Designing a minibinder against a Clostridium DUF2004 protein

Our target was a DUF2004 domain-containing protein from Clostridium. The site was a mostly helical surface, rich in aspartate and glutamate.

Here is the target: MKSSDIIEYLEQNGLEEVEQLEQNDEYILIKFFYDFDKDEVKAAENYANEECDFEADSDEWYDEFYMPYLKDIALDNVEGIIEDAMEELDIEGKYRQMENDSKSLGYIKFIVVFTKIDSEIDLDEVLNDFND

And here is the starting minibinder, 85 residues long: HETPEEKRERKIKLLMRLVERFIEIQLVVLLQEAKGELKEKVKDLIRQARELFKELFYDPDVDIKAAKKRFKELQKEQKELAAER

Predicted starting complex, target first:
Amino acid sequence: MKSSDIIEYLEQNGLEEVEQLEQNDEYILIKFFYDFDKDEVKAAENYANEECDFEADSDEWYDEFYMPYLKDIALDNVEGIIEDAMEELDIEGKYRQMENDSKSLGYIKFIVVFTKIDSEIDLDEVLNDFND
Amino acid sequence: HETPEEKRERKIKLLMRLVERFIEIQLVVLLQEAKGELKEKVKDLIRQARELFKELFYDPDVDIKAAKKRFKELQKEQKELAAER
């Protein structure tokens, strides 16, 4: 299980700033971003404008319509990429969305842990123990 | 505990959502901006993406791995066409 192969796979599938955080004999921990492209941002704006009764830039517009729309896109895409990586590289993985470092609207931050198929490691515990 | 059948259904539904969003967000927007020969190429890409969606929806024996590979090829082509815009 090579960290460089995993990182390359994730980058080739469009994930950004893919960085190994930790590697040992048991697992590899990686941070990455899902950056929204201009089309996704525009679609989220249109959705929020059509569905929200409040003005653009309001807390309700952002919190209840715009960001949930984008989060669903990011979660679905990341789920597909991580499942594909597990199949192609013959590894097990589990990921989580992390809090953004700022209130930026253009990305969602994730961490993922990978291990060998037959590992007995509890991936949830690795993720739970991680502090950014 | 997810059974193999439940996992297959979840993967198909996920891929269908991804293909549908790809059409609605990336391809339709590109179509509206495209002109001439580029517009015809985008229309053909939309047709191919819709065919993939129908395959996922109607074919109970669909090969998910092959469908994912085909979707990645469509995404690559969209990026190439978008660069021509």

Every structure and outcome here was computed, so better and worse refer to predictions, with no affinity measured.

At the start, the binder's first helix made most of the contact, running past target E87, E83, E79 and D76 toward D39, E40 and A43. Binder Q26 hydrogen-bonded to target D37, while K68, on the binder's third helix, paired with target D84 and E87. Each mutant was made from the best design so far, which I'll call the working design.

1. We begin on the binder's first helix, with R to Q at position 17. The arginine had formed a salt bridge with target D76. This mutant was strongly disfavored by the calculation, and no reliable pose emerged. Glutamine is polar but neutral, so the lost charge was a likely cause.

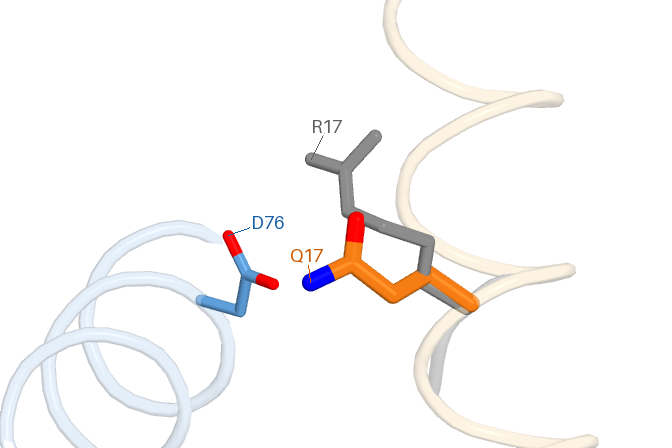
R to Q at position 17 near target D76, overlaid on the earlier pose, with the old side chain gray, the new one orange and target residues blue. Dashes in these pictures mark polar contacts in a single prediction; the text goes by what most predictions agree on, which may be fewer bonds.

2. One helical turn along came R to W at position 21. This arginine had lain against target D72 and I73, hydrogen-bonding to the D72 backbone and pairing with D76. The mutant was predicted to bind far worse and could not be placed with confidence. A bulky, uncharged ring probably made a poor substitute for those polar interactions.

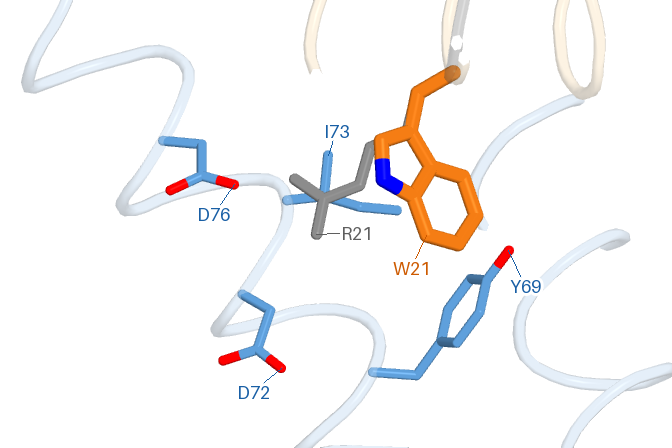
R to W at position 21, overlaid on the earlier pose, with target Y69, D72, I73 and D76.

3. Next was K to L at position 11, where the lysine had made a salt bridge with target E87. The calculation favored this mutant, and it became the working design. The leucine rested against target E83. Remember that glutamate has a nonpolar stem, and covering it may have been worth more than an exposed ion pair.

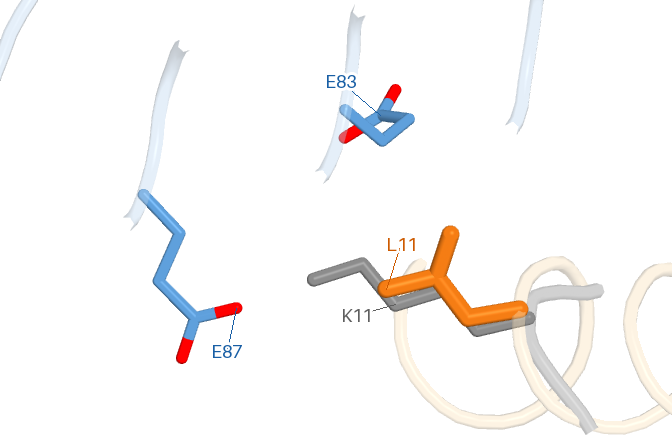
K to L at position 11, with target E83 and E87.

4. With R to M at position 17, we return to the arginine that paired with target D76. Predicted binding was much worse. Methionine still touched D76 but could form no salt bridge. Together with the glutamine result, that suggested this position needed positive charge as well as reach.

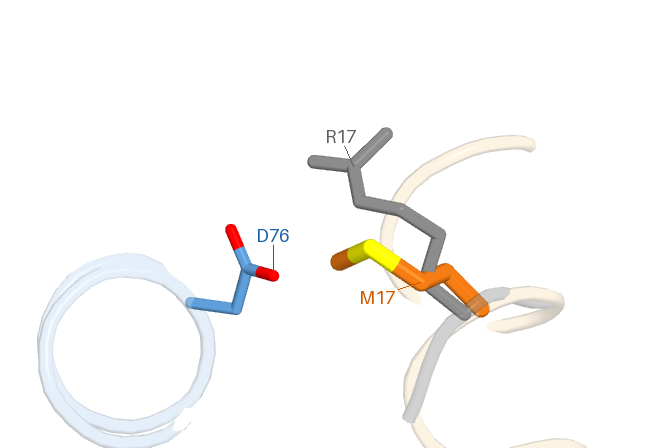
R to M at position 17, beside target D76.

5. This mutant combined R to K at position 10 with L to R at position 11. Binder R10 had bridged target E79 and E83, and binder L11 had leaned on that same E83. The pair was disfavored by the calculation. The new lysine held no lasting contact, while the new arginine paired with target E87. Either the shorter reach at 10 or the lost packing at 11 could have been responsible.

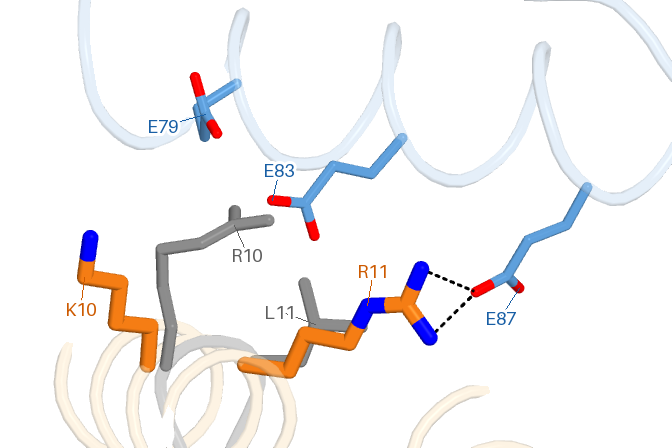
R to K at position 10 and L to R at position 11, with target E79, E83 and E87.

6. Now consider L to Y at position 14, together with Q to R at position 78. The leucine had sat against target D76 and E79, whereas the glutamine, on the third helix, had no regular partner on the target. The mutant was predicted to bind far worse, with no trustworthy pose. Tyrosine may have crowded the target's helix, but neither mutation was tried alone.

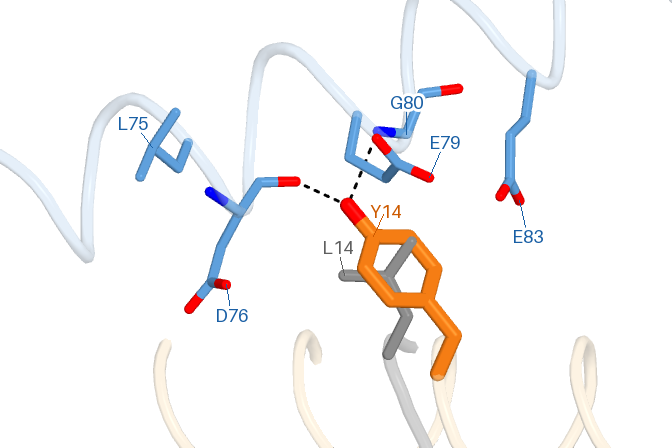
L to Y at position 14, with target L75, D76, E79, G80 and E83.

7. Then came R to L at position 21, replacing the arginine that touched target D72, I73 and D76. The calculation strongly disfavored it and left the binder's placement uncertain. Since leucine is much smaller than tryptophan, bulk alone seemed an unlikely explanation for both results. Losing the polar link to D76 fitted better.

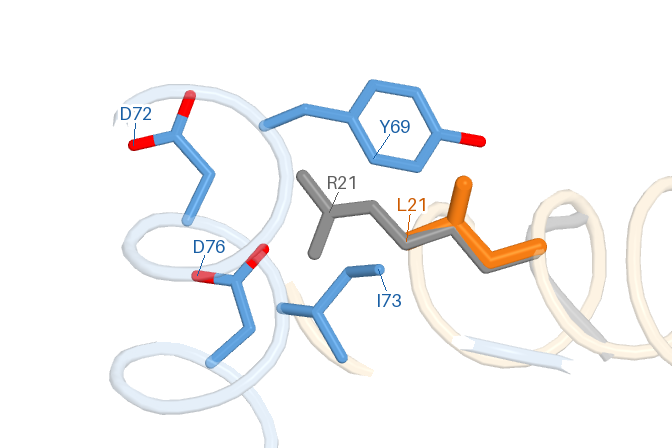
R to L at position 21, overlaid on the earlier pose, with target Y69, D72, I73 and D76.

8. Farther along the first helix was I to R at position 25. The isoleucine had nestled among target D39, E40, A43 and I73. This mutant was predicted to bind much worse and gave no dependable complex. Despite the nearby acids, a long, charged side chain probably did not suit the partly nonpolar space by A43 and I73.

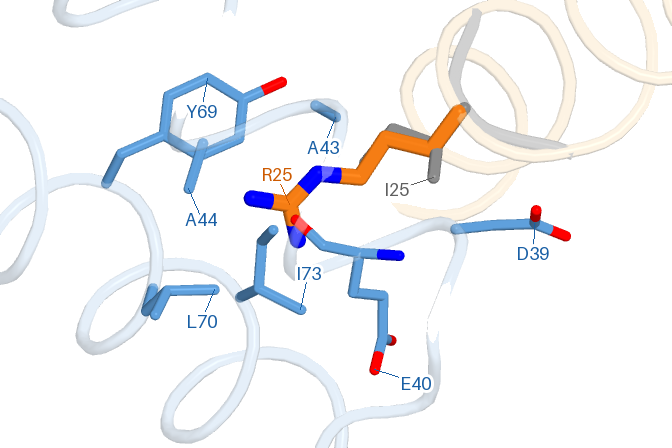
I to R at position 25, overlaid on the earlier pose, with target residues including D39, E40, A43, Y69 and I73.

9. On the third helix we had K to A at position 72. In the working design, this lysine formed a salt bridge with target D84. The mutant was predicted to bind worse. Alanine made no persistent contact, which suggested that charge pairing outside the main helix also contributed.

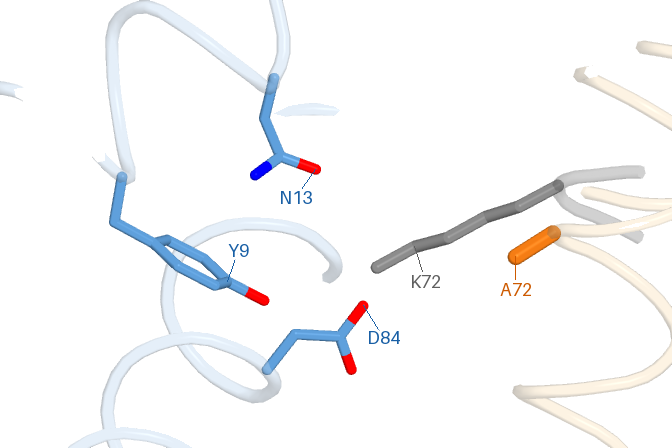
K to A at position 72, with target Y9, N13 and D84.

10. The next mutation was I to Y at position 25, again at the isoleucine lying against target D39, E40, A43 and I73. It was heavily disfavored by the calculation, and no convincing pose was found. Tyrosine is uncharged, so limited room offered an explanation for both this result and the arginine one.

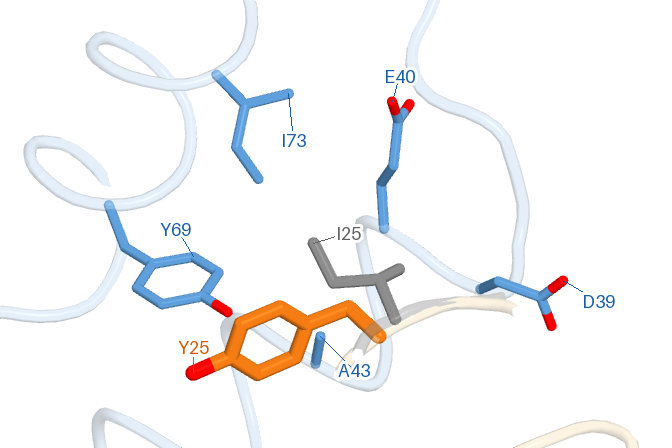
I to Y at position 25, overlaid on the earlier pose, with target D39, E40, A43, Y69 and I73.

11. Here R to T at position 10 came with I to M at position 25. The arginine had paired with target E79 and E83, and the isoleucine had occupied the patch around target A43. Predicted binding was far worse, and the pose was unresolved. Lost salt bridges or a poor fit for the longer methionine could explain it, but we cannot separate them.

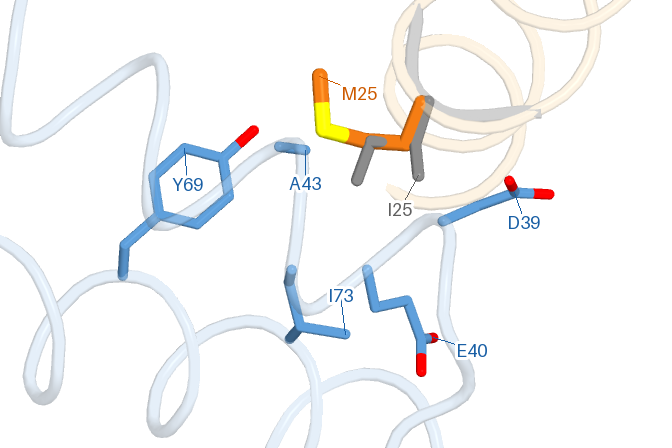
I to M at position 25, overlaid on the earlier pose, with target D39, E40, A43, Y69 and I73.

12. Now take L to R at position 18, midway along the first helix, where leucine had touched target D76 and N77. This mutant was predicted to bind better and became the working design, keeping L11. The arginine preserved that packing and added a hydrogen bond to N77. Elsewhere, binder K72 gained a hydrogen bond to target Y9. Arginine's stem probably did the leucine's job while its charged tip suited the polar, acidic surroundings.

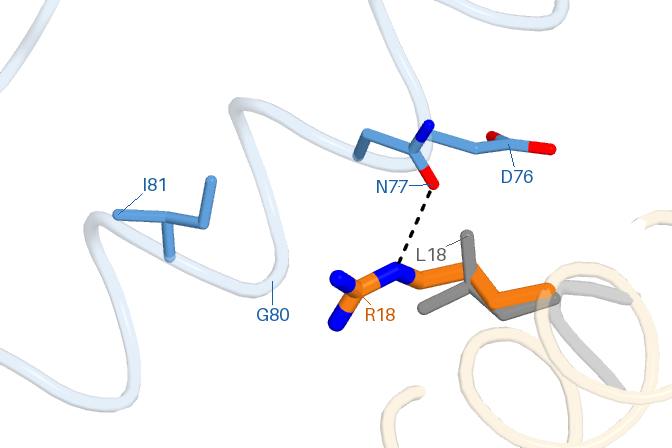
L to R at position 18, with target D76, N77, G80 and I81.

13. From there came I to V at position 25. The isoleucine by then contacted target D39, E40, A43, Y69 and I73. Predicted binding was about the same, so the working design kept isoleucine. Valine retained E40, A43 and Y69, while binder R18, Q26 and V29 gained packing against target G80, E40 and K42, respectively. Those gains may have offset what the smaller side chain gave up.

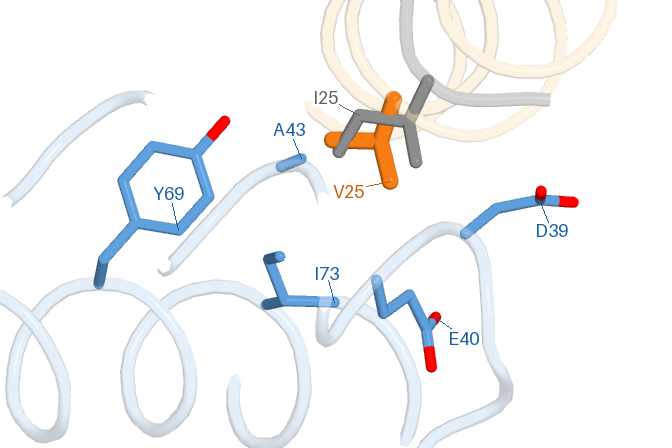
I to V at position 25, with target D39, E40, A43, Y69 and I73.

14. This mutant joined R to H at position 21 with I to V at position 25. The arginine had touched target D72 and I73 and paired with D76, and the isoleucine had sat by target A43 and Y69. The calculation favored the combination, and both mutations entered the working design. Histidine lay against target I73 and D76 and hydrogen-bonded to D76, while valine touched target D39, E40, A43 and Y69. Binder R17 also gained packing against target D76, and binder R18 against target G80. Valine alone had been neutral, which pointed to histidine, though it may have needed valine beside it. A compact residue that kept a polar link to D76 perhaps let the helix settle closer.

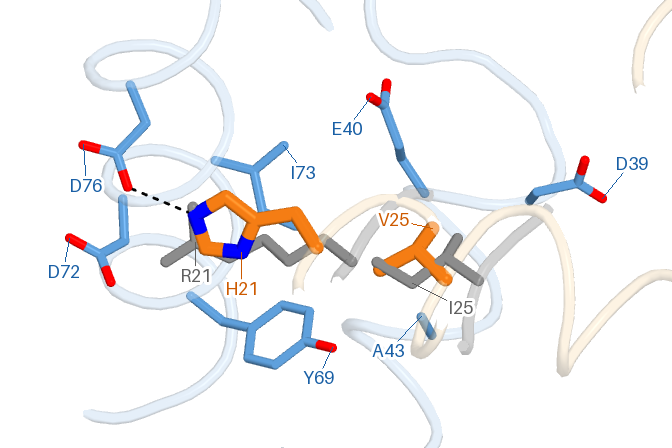
R to H at position 21 and I to V at position 25, with target D39, E40, A43, Y69, D72, I73 and D76.

15. We move to E to A at position 24, a first-helix residue with no sustained target contact. The calculation neither favored nor disfavored it, and it was not kept. Alanine found no partner either, so removing this negative charge apparently mattered little.

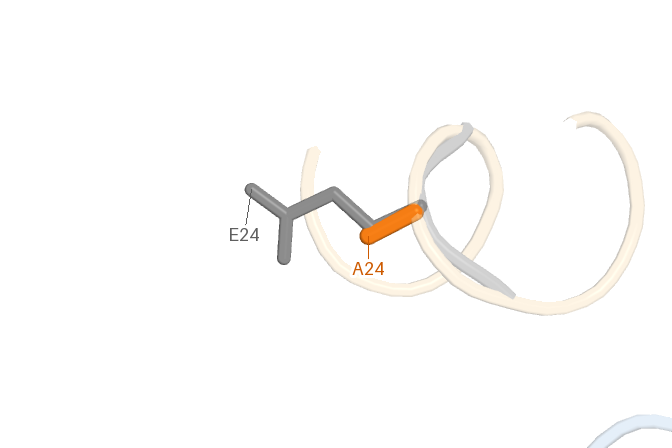
E to A at position 24, with no target residue close enough to draw.

16. On the third helix came I to L at position 64, where isoleucine had not engaged the target. The mutant was predicted to bind about as well, and the working design stayed as it was. Leucine also remained out of contact. Binder K65 lost a salt bridge to target E87, suggesting that this pairing was dispensable.

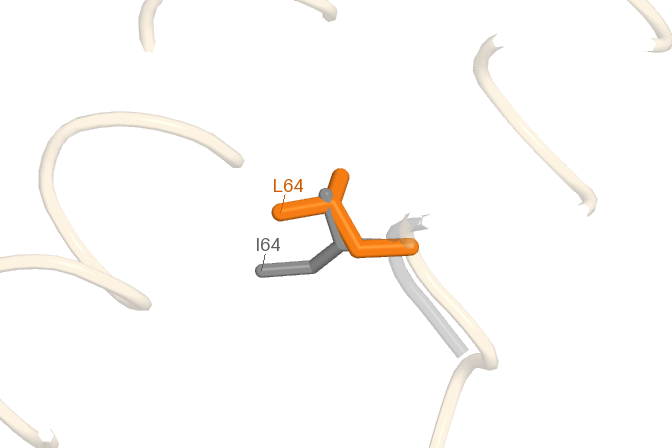
I to L at position 64, with no target residue near enough to show.

The best design, then, was mutant 14, carrying L11, R18, H21 and V25. It had a confidently modelled interface and was predicted to bind far better than the start.

Here is its sequence: HETPEEKRERLIKLLMRRVEHFIEVQLVVLLQEAKGELKEKVKDLIRQARELFKELFYDPDVDIKAAKKRFKELQKEQKELAAER

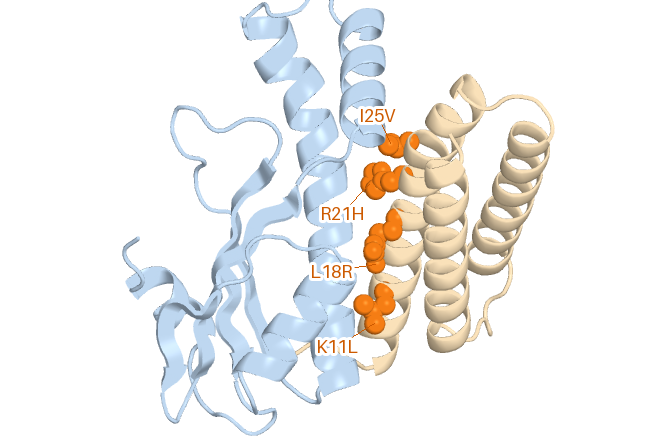
The whole final complex, with the target pale blue, the binder pale orange and the side chains that differ from the start as orange spheres.

So what did this target want from a binder? The predictions favored a first helix that surrounded target D76 and N77 with polar partners: a positive charge at 17, an arginine at 18 that both packed and hydrogen-bonded, and a hydrogen-bond donor at 21, best seen as histidine alongside V25. They favored leucine at 11 and a compact, branched side chain, isoleucine or valine, at 25. The best design also kept L14 for packing, Q26 for hydrogen bonds, and R10 and K68 for salt bridges.

The predictions argued against neutral replacements at 17, leucine or tryptophan at 21, large side chains at 25, and trimming the lysine at 72. Changes at 10 and 14 were also disfavored, though only ever alongside other mutations. Even on this acidic surface, positive charge was favored only in particular places, apparently where the side chain's shape also fitted.